# Mutating a nanobody against a Rothia TY-Chap domain protein

The target was the TY-Chap N-terminal domain-containing protein from Rothia.

Target sequence: MIWQEFEVHLFSTIINFTARTILIIGASNEQGKTGVPFAQFAGINALYGGNTDLVAAICGENVPEDMATFTPQQRDDLQQLGFTPSDDGMTWQRRLPWPAMSHVIWDTVRASTLRLRDIGGIESPDQLTYKAWRYPSNSTKNENDIGDKKLRIPELGIRREQQ

Starting nanobody, numbered sequentially along the chain: QVQLQESGGGSVQAGGSLTLSCAASGYTFGLNSMGWFRQAPGKENEGVAAIHTNYGATTYADSVKGRFTISRDNAKDTVYLRMNSLKPEDTAIYYCASSDSYVLIWATFQYWGQGTQVTVSS

A model of the two together, with the target as the first chain:
């Protein structure tokens, strides 16, 4: 799969995202697990009611397994895509109301490929794996709803992490 | 799969201290965060403290900042919650939890222990 196809698949996955769903895409490590660099998407409930928000995050500069120094242009590009760095340097994040306009979703896809392809040097989406889950209906715990710990997203077009 | 076992709960007088432990087993390789939650009687579950697995970045609920410290021992796959200056309002069942999420968002925690009771008497 080429990167342009992956971007379309990721866009389609995000536009159909539902509440309580987490997706992590990253370089496959030597155990076949989804590792670093990564992109993550989290559908969460709004803090004070309302609709589900989406938190999009990409691997930041201070992740020990993939320490990176972004160029000034790369940081500017991420800011133009609406992303800001976390205080601990582990991520750059954008929180947006859900559902979002399609151009905003494309911005999160571009931030993901900027981090994975351009900064991370990943040559092909075939080097990526994903993991996904749906957490219980209560945001922290639900005794009657354990969620789905191994959610499948075959439309993403990359391998799910092994095991 | 990932299994979490809490220990160290008990009863203590106000102003006292307790340390909770959570041992992780199963597939602990690749866990990206661990944390502690609590549920007081008649209240909703709330996040207390969380830590990134690889380099120890932490976050705390405002109600426990300065009194509670989360730490980890990677060699033992164990996290600790040191609770100092305990108050009656800290009385709760405390749950260990873990997540594959790289973002410390309380809602994303996916594996849970069975809980340990902490009781703080006046």
């Amino acid at each position: 799969m080429i990167w342009q196809e992956f971007e379309v698949h990721l866009f389609s996955t995000i536009i159909n995202f539902t509440a309580r769903t987490i997706l992590i895409i990253g370089a496959s490590n030597e155990q076949g697990k989804t590792g670093v660099p990564f992109a993550q998407f989290a559908g969460i409930n709004a803090l004070y009611g309302g609709n589900t928000d989406l938190v999009a995050a990409i691997c930041g500069e201070n992740v020990p397994e993939d320490m990176a120094t972004f160029t000034p242009q790369q940081r500017d590009d991420l800011q133009q895509l609406g992303f800001t760095p976390s205080d601990d340097g582990m991520t750059w994040q954008r929180r947006l109301p859900w559902p979002a306009m399609s151009h905003v979703i494309w911005d999160t896809v571009r931030a993901s490929t900027l981090r994975l392809r351009d900064i991370g040097g990943i040559e092909s989406p075939d080097q990526l794996t994903y993991k996904a889950w749906r957490y219980p209906s209560n945001s922290t715990k639900n005794e009657n709803d354990i969620g789905d710990k191994k959610l499948r997203i075959p439309e993403l077009g990359i391998r799910r992490e092994q095991q | 799969q990932v299994q979490l076992q809490e220990s160290g709960g008990g009863s203590v007088q106000a102003g006292g201290s307790l340390t909770l432990s959570c041992a992780a087993s199963g597939y602990t390789f690749g866990l990206n965060s661990m944390g502690w939650f609590r549920q007081a009687p008649g209240k909703e579950n709330e996040g207390v403290a969380a830590i990134h697995t690889n380099y120890g970045a932490t976050t705390y609920a405002d109600s426990v900042k300065g009194r509670f410290t989360i730490s980890r021992d990677n060699a033992k796959d164990t996290v600790y919650l040191r609770m100092n200056s305990l108050k009656p309002e800290d009385t709760a069942i405390y749950y260990c939890a873990s997540s594959d999420s790289y973002v410390l968002i309380w809602a994303t925690f996916q594996y849970w222990g069975q809980g340990t009771q902490v009781t703080v008497s006046s």

Every structure and every effect on binding described here was predicted by computation, and none was measured.

## 1. Y102->S

The first mutant carried Y102->S in the nanobody's CDR3. The tyrosine had rested against target V36 and F38, while its backbone hydrogen-bonded to target Q40.

Predicted affinity was lower, so the starting design remained the incumbent. The mutant could not be placed on the target with confidence. Serine can make the same backbone bond, which suggests that the missing ingredient was the ring and its cover of a hydrophobic patch.

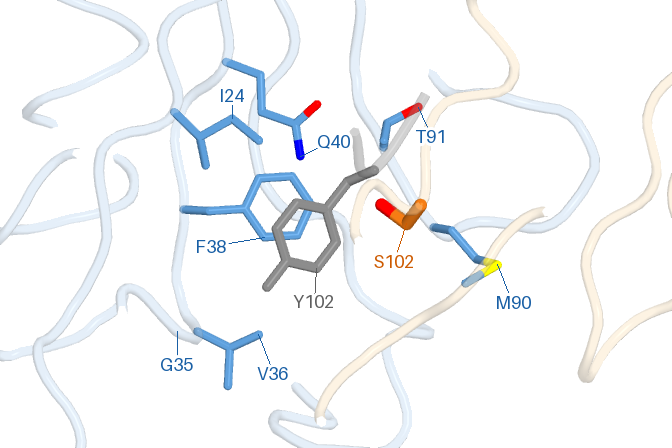
Y102->S near target V36, F38 and Q40, with the old side chain in gray, the new one in orange and target residues in blue. Throughout, dashed lines are the polar contacts of just the one model drawn; only those that persist from model to model count as bonds in the text.

## 2. A107->E

A107->E replaced a CDR3 alanine that touched target I44 and Y135.

The modelled interaction got stronger, and this mutant became the incumbent. The glutamate lay against the same residues and showed no salt bridge. Its methylenes may have covered them more fully while the carboxylate stayed solvated, but the contacts alone did not explain the gain.

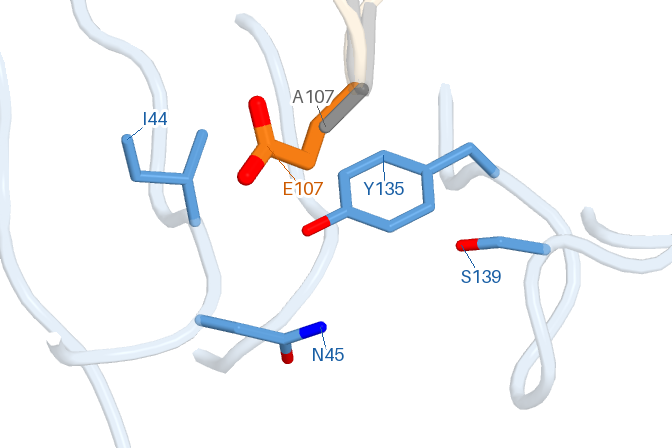
A107->E with target I44, N45 and Y135.

## 3. F29->H

In CDR1, F29 leaned on target N29 and K33. The mutation F29->H substituted a smaller, more polar ring.

Predicted affinity stayed about the same, and the incumbent was kept. The histidine only grazed K33. Since so much contact could go without consequence, the phenylalanine had probably contributed little.

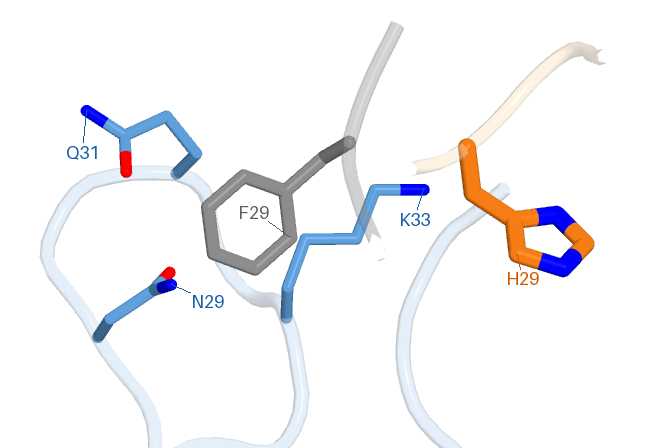
F29->H beside target N29, Q31 and K33.

## 4. D100->S

D100->S removed a charge from CDR3. The aspartate had packed against target K131 and W133 and formed a salt bridge with the lysine.

The mutation was expected neither to help nor to hurt, and it was not adopted. Serine stayed against W133 but lost K131. The salt bridge was perhaps worth little on balance, because an acid here pays to shed water and also sits near the target's negative E161.

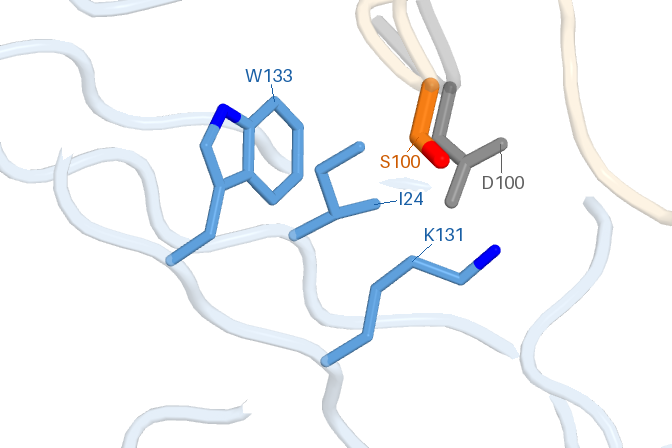
D100->S with target I24, K131 and W133.

## 5. F29->L

F29->L put an aliphatic side chain in place of the CDR1 ring that touched target N29 and K33.

The modelled interaction was essentially unchanged, so the incumbent stood. Leucine made no consistent contact with the target. Like the histidine, it suggested that this position was peripheral to the interface.

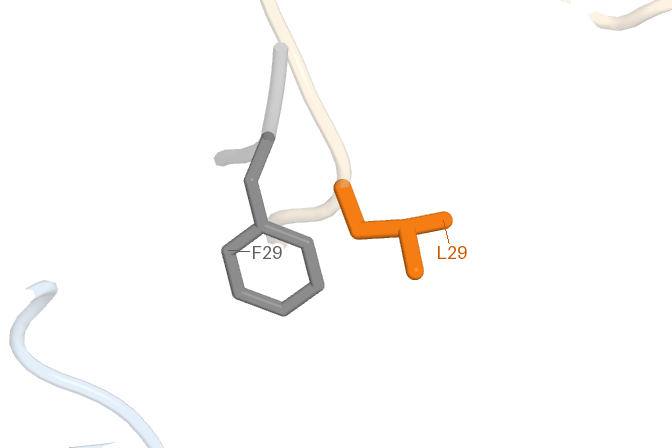
F29->L, with the old binder laid onto the new pose and no target residue close enough to be drawn.

## 6. V103->N

The CDR3 residue V103 packed against Q93 on a target strand. V103->N exchanged it for a polar side chain of similar size.

This was expected to hurt binding, and valine was retained. No reliable binding geometry emerged for the mutant. Burying an amide without suitable partners may have been costly, or the loop may have needed a beta-branched residue to hold its shape.

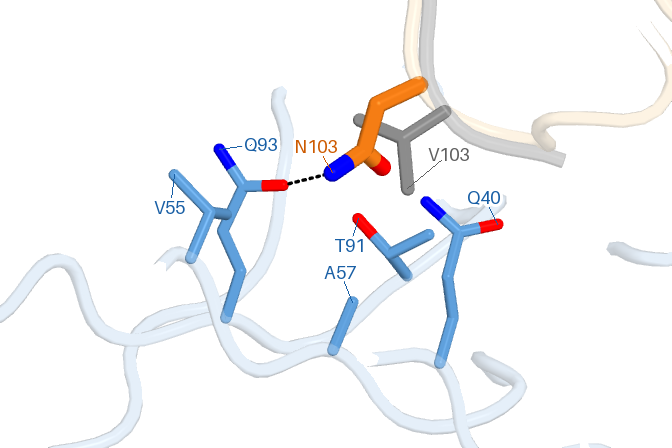
V103->N among target Q40, V55 and Q93.

## 7. D100->E

D100->E lengthened the CDR3 acid by one methylene. The aspartate had been salt-bridged to target K131 and in contact with W133.

Predicted affinity rose, making this the new incumbent. Glutamate kept the bridge and the packing, although its charge lay close to target E161. With the partners unchanged, the reason was uncertain. The extra reach may have allowed a better fit along W133 and K131, turning an interaction that serine had shown to be dispensable into a useful one.

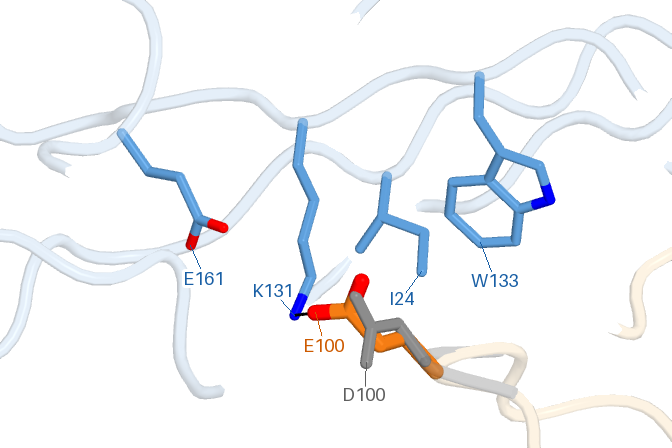
D100->E with target K131, W133 and E161.

## 8. A57->S and I105->E

This mutant combined A57->S in CDR2 with I105->E in CDR3. The alanine had touched target D88, and the isoleucine had packed against target I44 and V55.

Together the mutations were expected to help, and both entered the incumbent. S57 hydrogen-bonded to D88, while E105 stayed against I44 and formed a salt bridge with target R95. Nearby, nanobody S101 gained contact with W133, and V103 traded Q93 for packing and a backbone hydrogen bond with Q40. Nanobody Y27 drew away from target K33.

Each new side chain plausibly complemented a charged target residue that its nonpolar predecessor could not satisfy. Neither was tested alone, so the credit could not be divided.

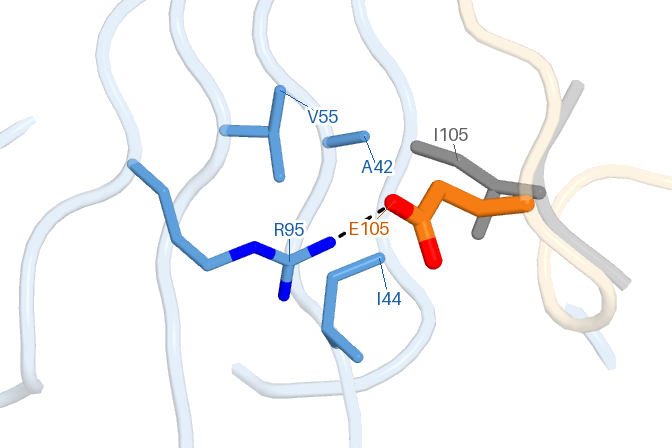
I105->E with target I44, V55 and R95.

## 9. T108->Y

T108->Y introduced a large ring into CDR3, where the threonine had packed on target I22 and made a backbone hydrogen bond to W133.

The modelled interaction weakened, and the mutation was dropped. Tyrosine reached both I22 and A42, and nanobody Y27 regained K33, but the backbone bond to W133 disappeared. V103 also lost its hold on target Q40 and V55. The ring was probably too bulky to let the loop settle against the strands.

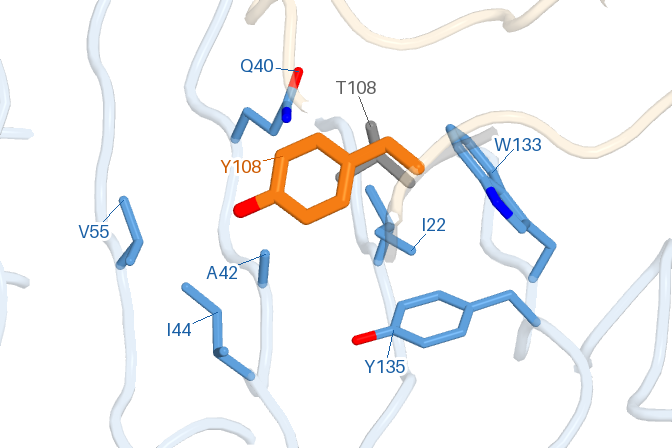
T108->Y near target I22, A42 and W133.

## 10. E100->P

E100->P replaced the CDR3 glutamate that packed on target K131 and W133 and paired with the lysine's charge.

Predicted affinity was much lower, and the incumbent kept its glutamate. The nanobody shifted on the target, with proline touching only W133. Nanobody Y55 picked up target V63, but S101 left W133 and V103 lost its backbone bond to Q40.

Serine had given up the salt bridge harmlessly in an earlier background, so charge was unlikely to be the whole story. Proline restricts the backbone and has no amide hydrogen, and it probably distorted this stretch of CDR3.

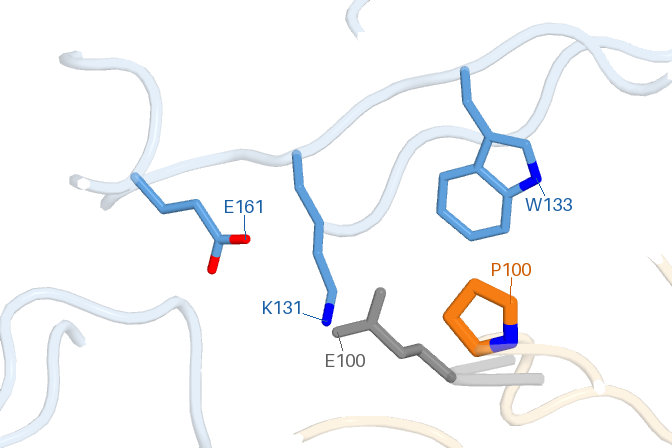
E100->P with target K131, W133 and E161.

## 11. S101->R

The small CDR3 residue S101 hydrogen-bonded to target Q40 and lay against W133. S101->R gave it a long, positively charged side chain.

The mutation was expected to hurt badly and was discarded. The prediction no longer settled on a trustworthy complex. Most likely, arginine could not fit the space between Q40 and W133, where its charge would also have lacked an obvious partner.

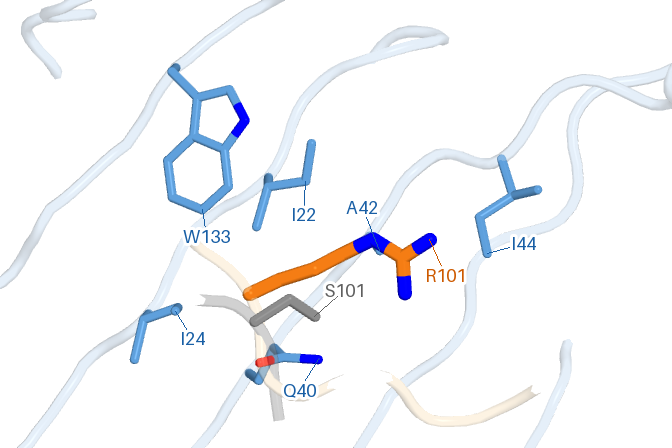
S101->R among target I22, I24, Q40 and W133.

## 12. Y27->R

Y27->R altered a CDR1 tyrosine that just brushed target K33.

There was no appreciable change in the modelled interaction, and the incumbent stayed. Arginine put a positive charge near the lysine with no evident penalty. Flexible side chains at a solvent-exposed edge can probably avoid each other easily.

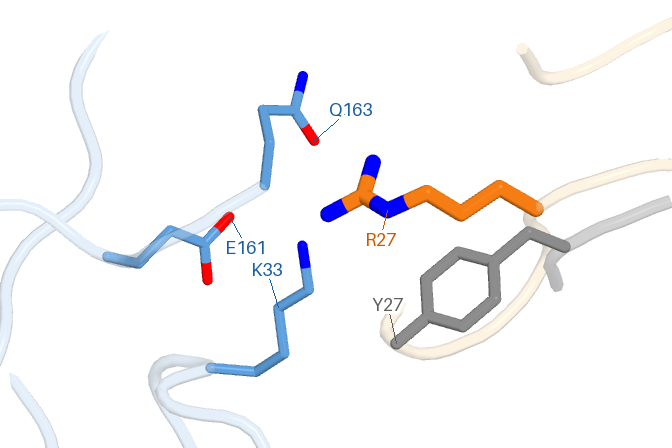
Y27->R near target K33, E161 and Q163.

## 13. H52->S

In the incumbent, the CDR2 residue H52 hydrogen-bonded to target D88. H52->S shortened it considerably.

Predicted affinity was higher, and the mutant took over as incumbent. Serine itself hardly reached D88, but nanobody Y55 gained a hydrogen bond to the backbone of target N62, and Y102 came against target M90. S57 lost its packing on D88 while keeping the hydrogen bond, and V103 lost its backbone bond to Q40. The benefit seemed indirect, with removal of the imidazole perhaps giving both tyrosines room to seat better.

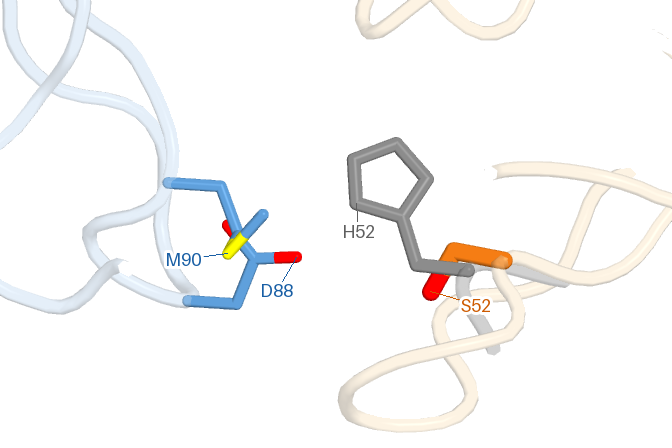
H52->S beside target D88 and M90.

## 14. F29->D and W106->A

This mutant paired F29->D in CDR1 with W106->A in CDR3. The phenylalanine had only skimmed target N29, and the tryptophan had been in similarly light contact with target Y135.

The modelled interaction became far weaker, and neither mutation was kept. Neither new residue contacted the target consistently, and nanobody Y55 lost a hydrogen bond to N62 and its packing on D88.

Such marginal starting contacts did not explain so large a loss. The tryptophan may have braced CDR3 from within, or aspartate may have unsettled CDR1 in a way that histidine and leucine had not. The pairing left the cause unresolved.

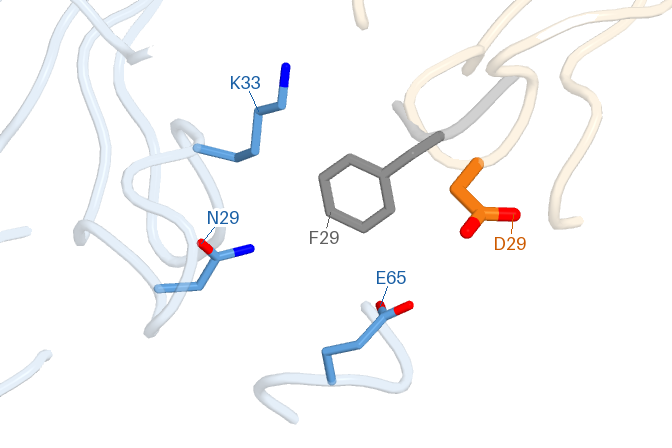
F29->D with target N29, K33 and E65.

## 15. S57->W

S57->W placed an indole in CDR2, where the serine had hydrogen-bonded to target D88.

It was expected to hurt, so serine stayed. Tryptophan packed against target D87 and D88 without that hydrogen bond. Although V103 recovered its backbone bond to Q40, nanobody Y55 lost a hydrogen bond to N62 and its packing on N62 and P64. The large ring probably suited this acidic loop poorly and displaced the neighbouring tyrosine.

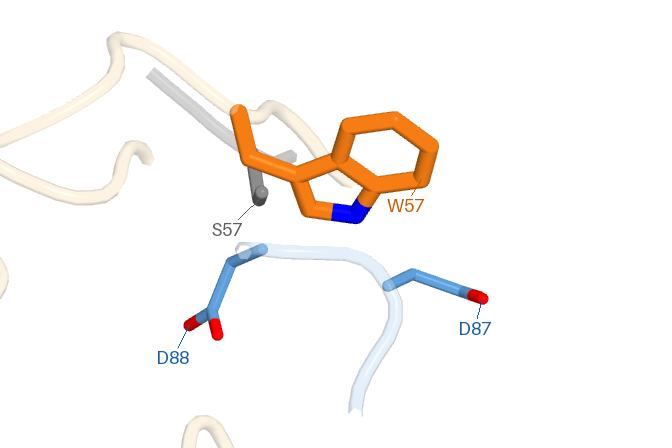
S57->W against target D87 and D88.

## 16. Y102->G

Y102->G removed the CDR3 side chain that now packed against target I24, F38 and M90, at a position whose backbone bonded to Q40.

Predicted affinity fell sharply, and the incumbent was retained. As with serine here, no convincing placement on the target was found. Both results pointed to the ring as a hydrophobic anchor, and glycine may have loosened the loop as well.

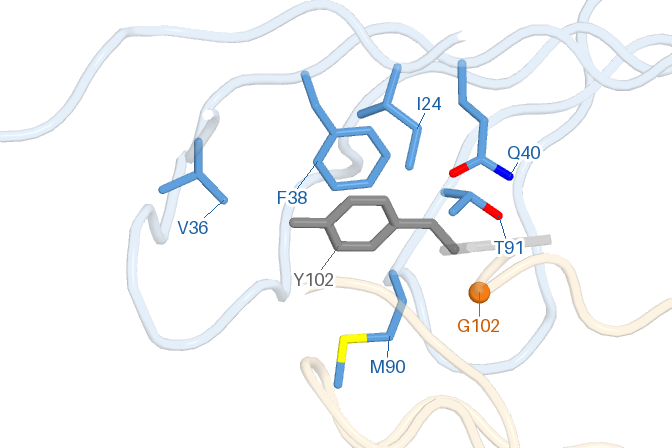
Y102->G with target I24, F38, Q40 and M90.

## The final design and what the target wants

The best design was mutant 13, which carried H52->S, A57->S, D100->E, I105->E and A107->E. Its predicted affinity was far higher than that of the starting nanobody, and its interface was modelled with confidence.

Final sequence: QVQLQESGGGSVQAGGSLTLSCAASGYTFGLNSMGWFRQAPGKENEGVAAISTNYGSTTYADSVKGRFTISRDNAKDTVYLRMNSLKPEDTAIYYCASSESYVLEWETFQYWGQGTQVTVSS

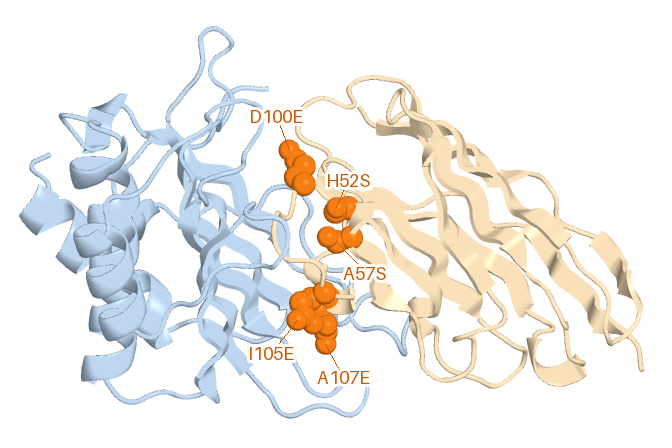
The whole final complex, with the target in pale blue, the nanobody in pale orange and the side chains that differ from the start as orange spheres.

The predictions favored a CDR3 fitted closely to the target's strands. This called for an aromatic ring at nanobody position 102 against target I24, F38 and M90, flanked by a small polar residue at 101 for Q40 and a compact hydrophobe at 103 for Q40 and V55. A modest side chain at 108 suited I22 and preserved the backbone bond to W133.

Around that core, glutamate was favored at 100, bridging to target K131, and at 107, lying on I44 and Y48. E105 paired with target R95, though its predicted benefit was seen only together with S57. In CDR2, the models preferred small residues at 52 and 57, with the latter bonding to target D88 and Y55 free to lie on N62, P64 and M90.

The predictions argued against stripping the ring from 102, putting proline at 100 or asparagine at 103, and adding bulk at 57, 101 or 108. The single mutations tried in CDR1 made little difference, but F29->D with W106->A was a combination to avoid, even though both original residues had scarcely touched the target.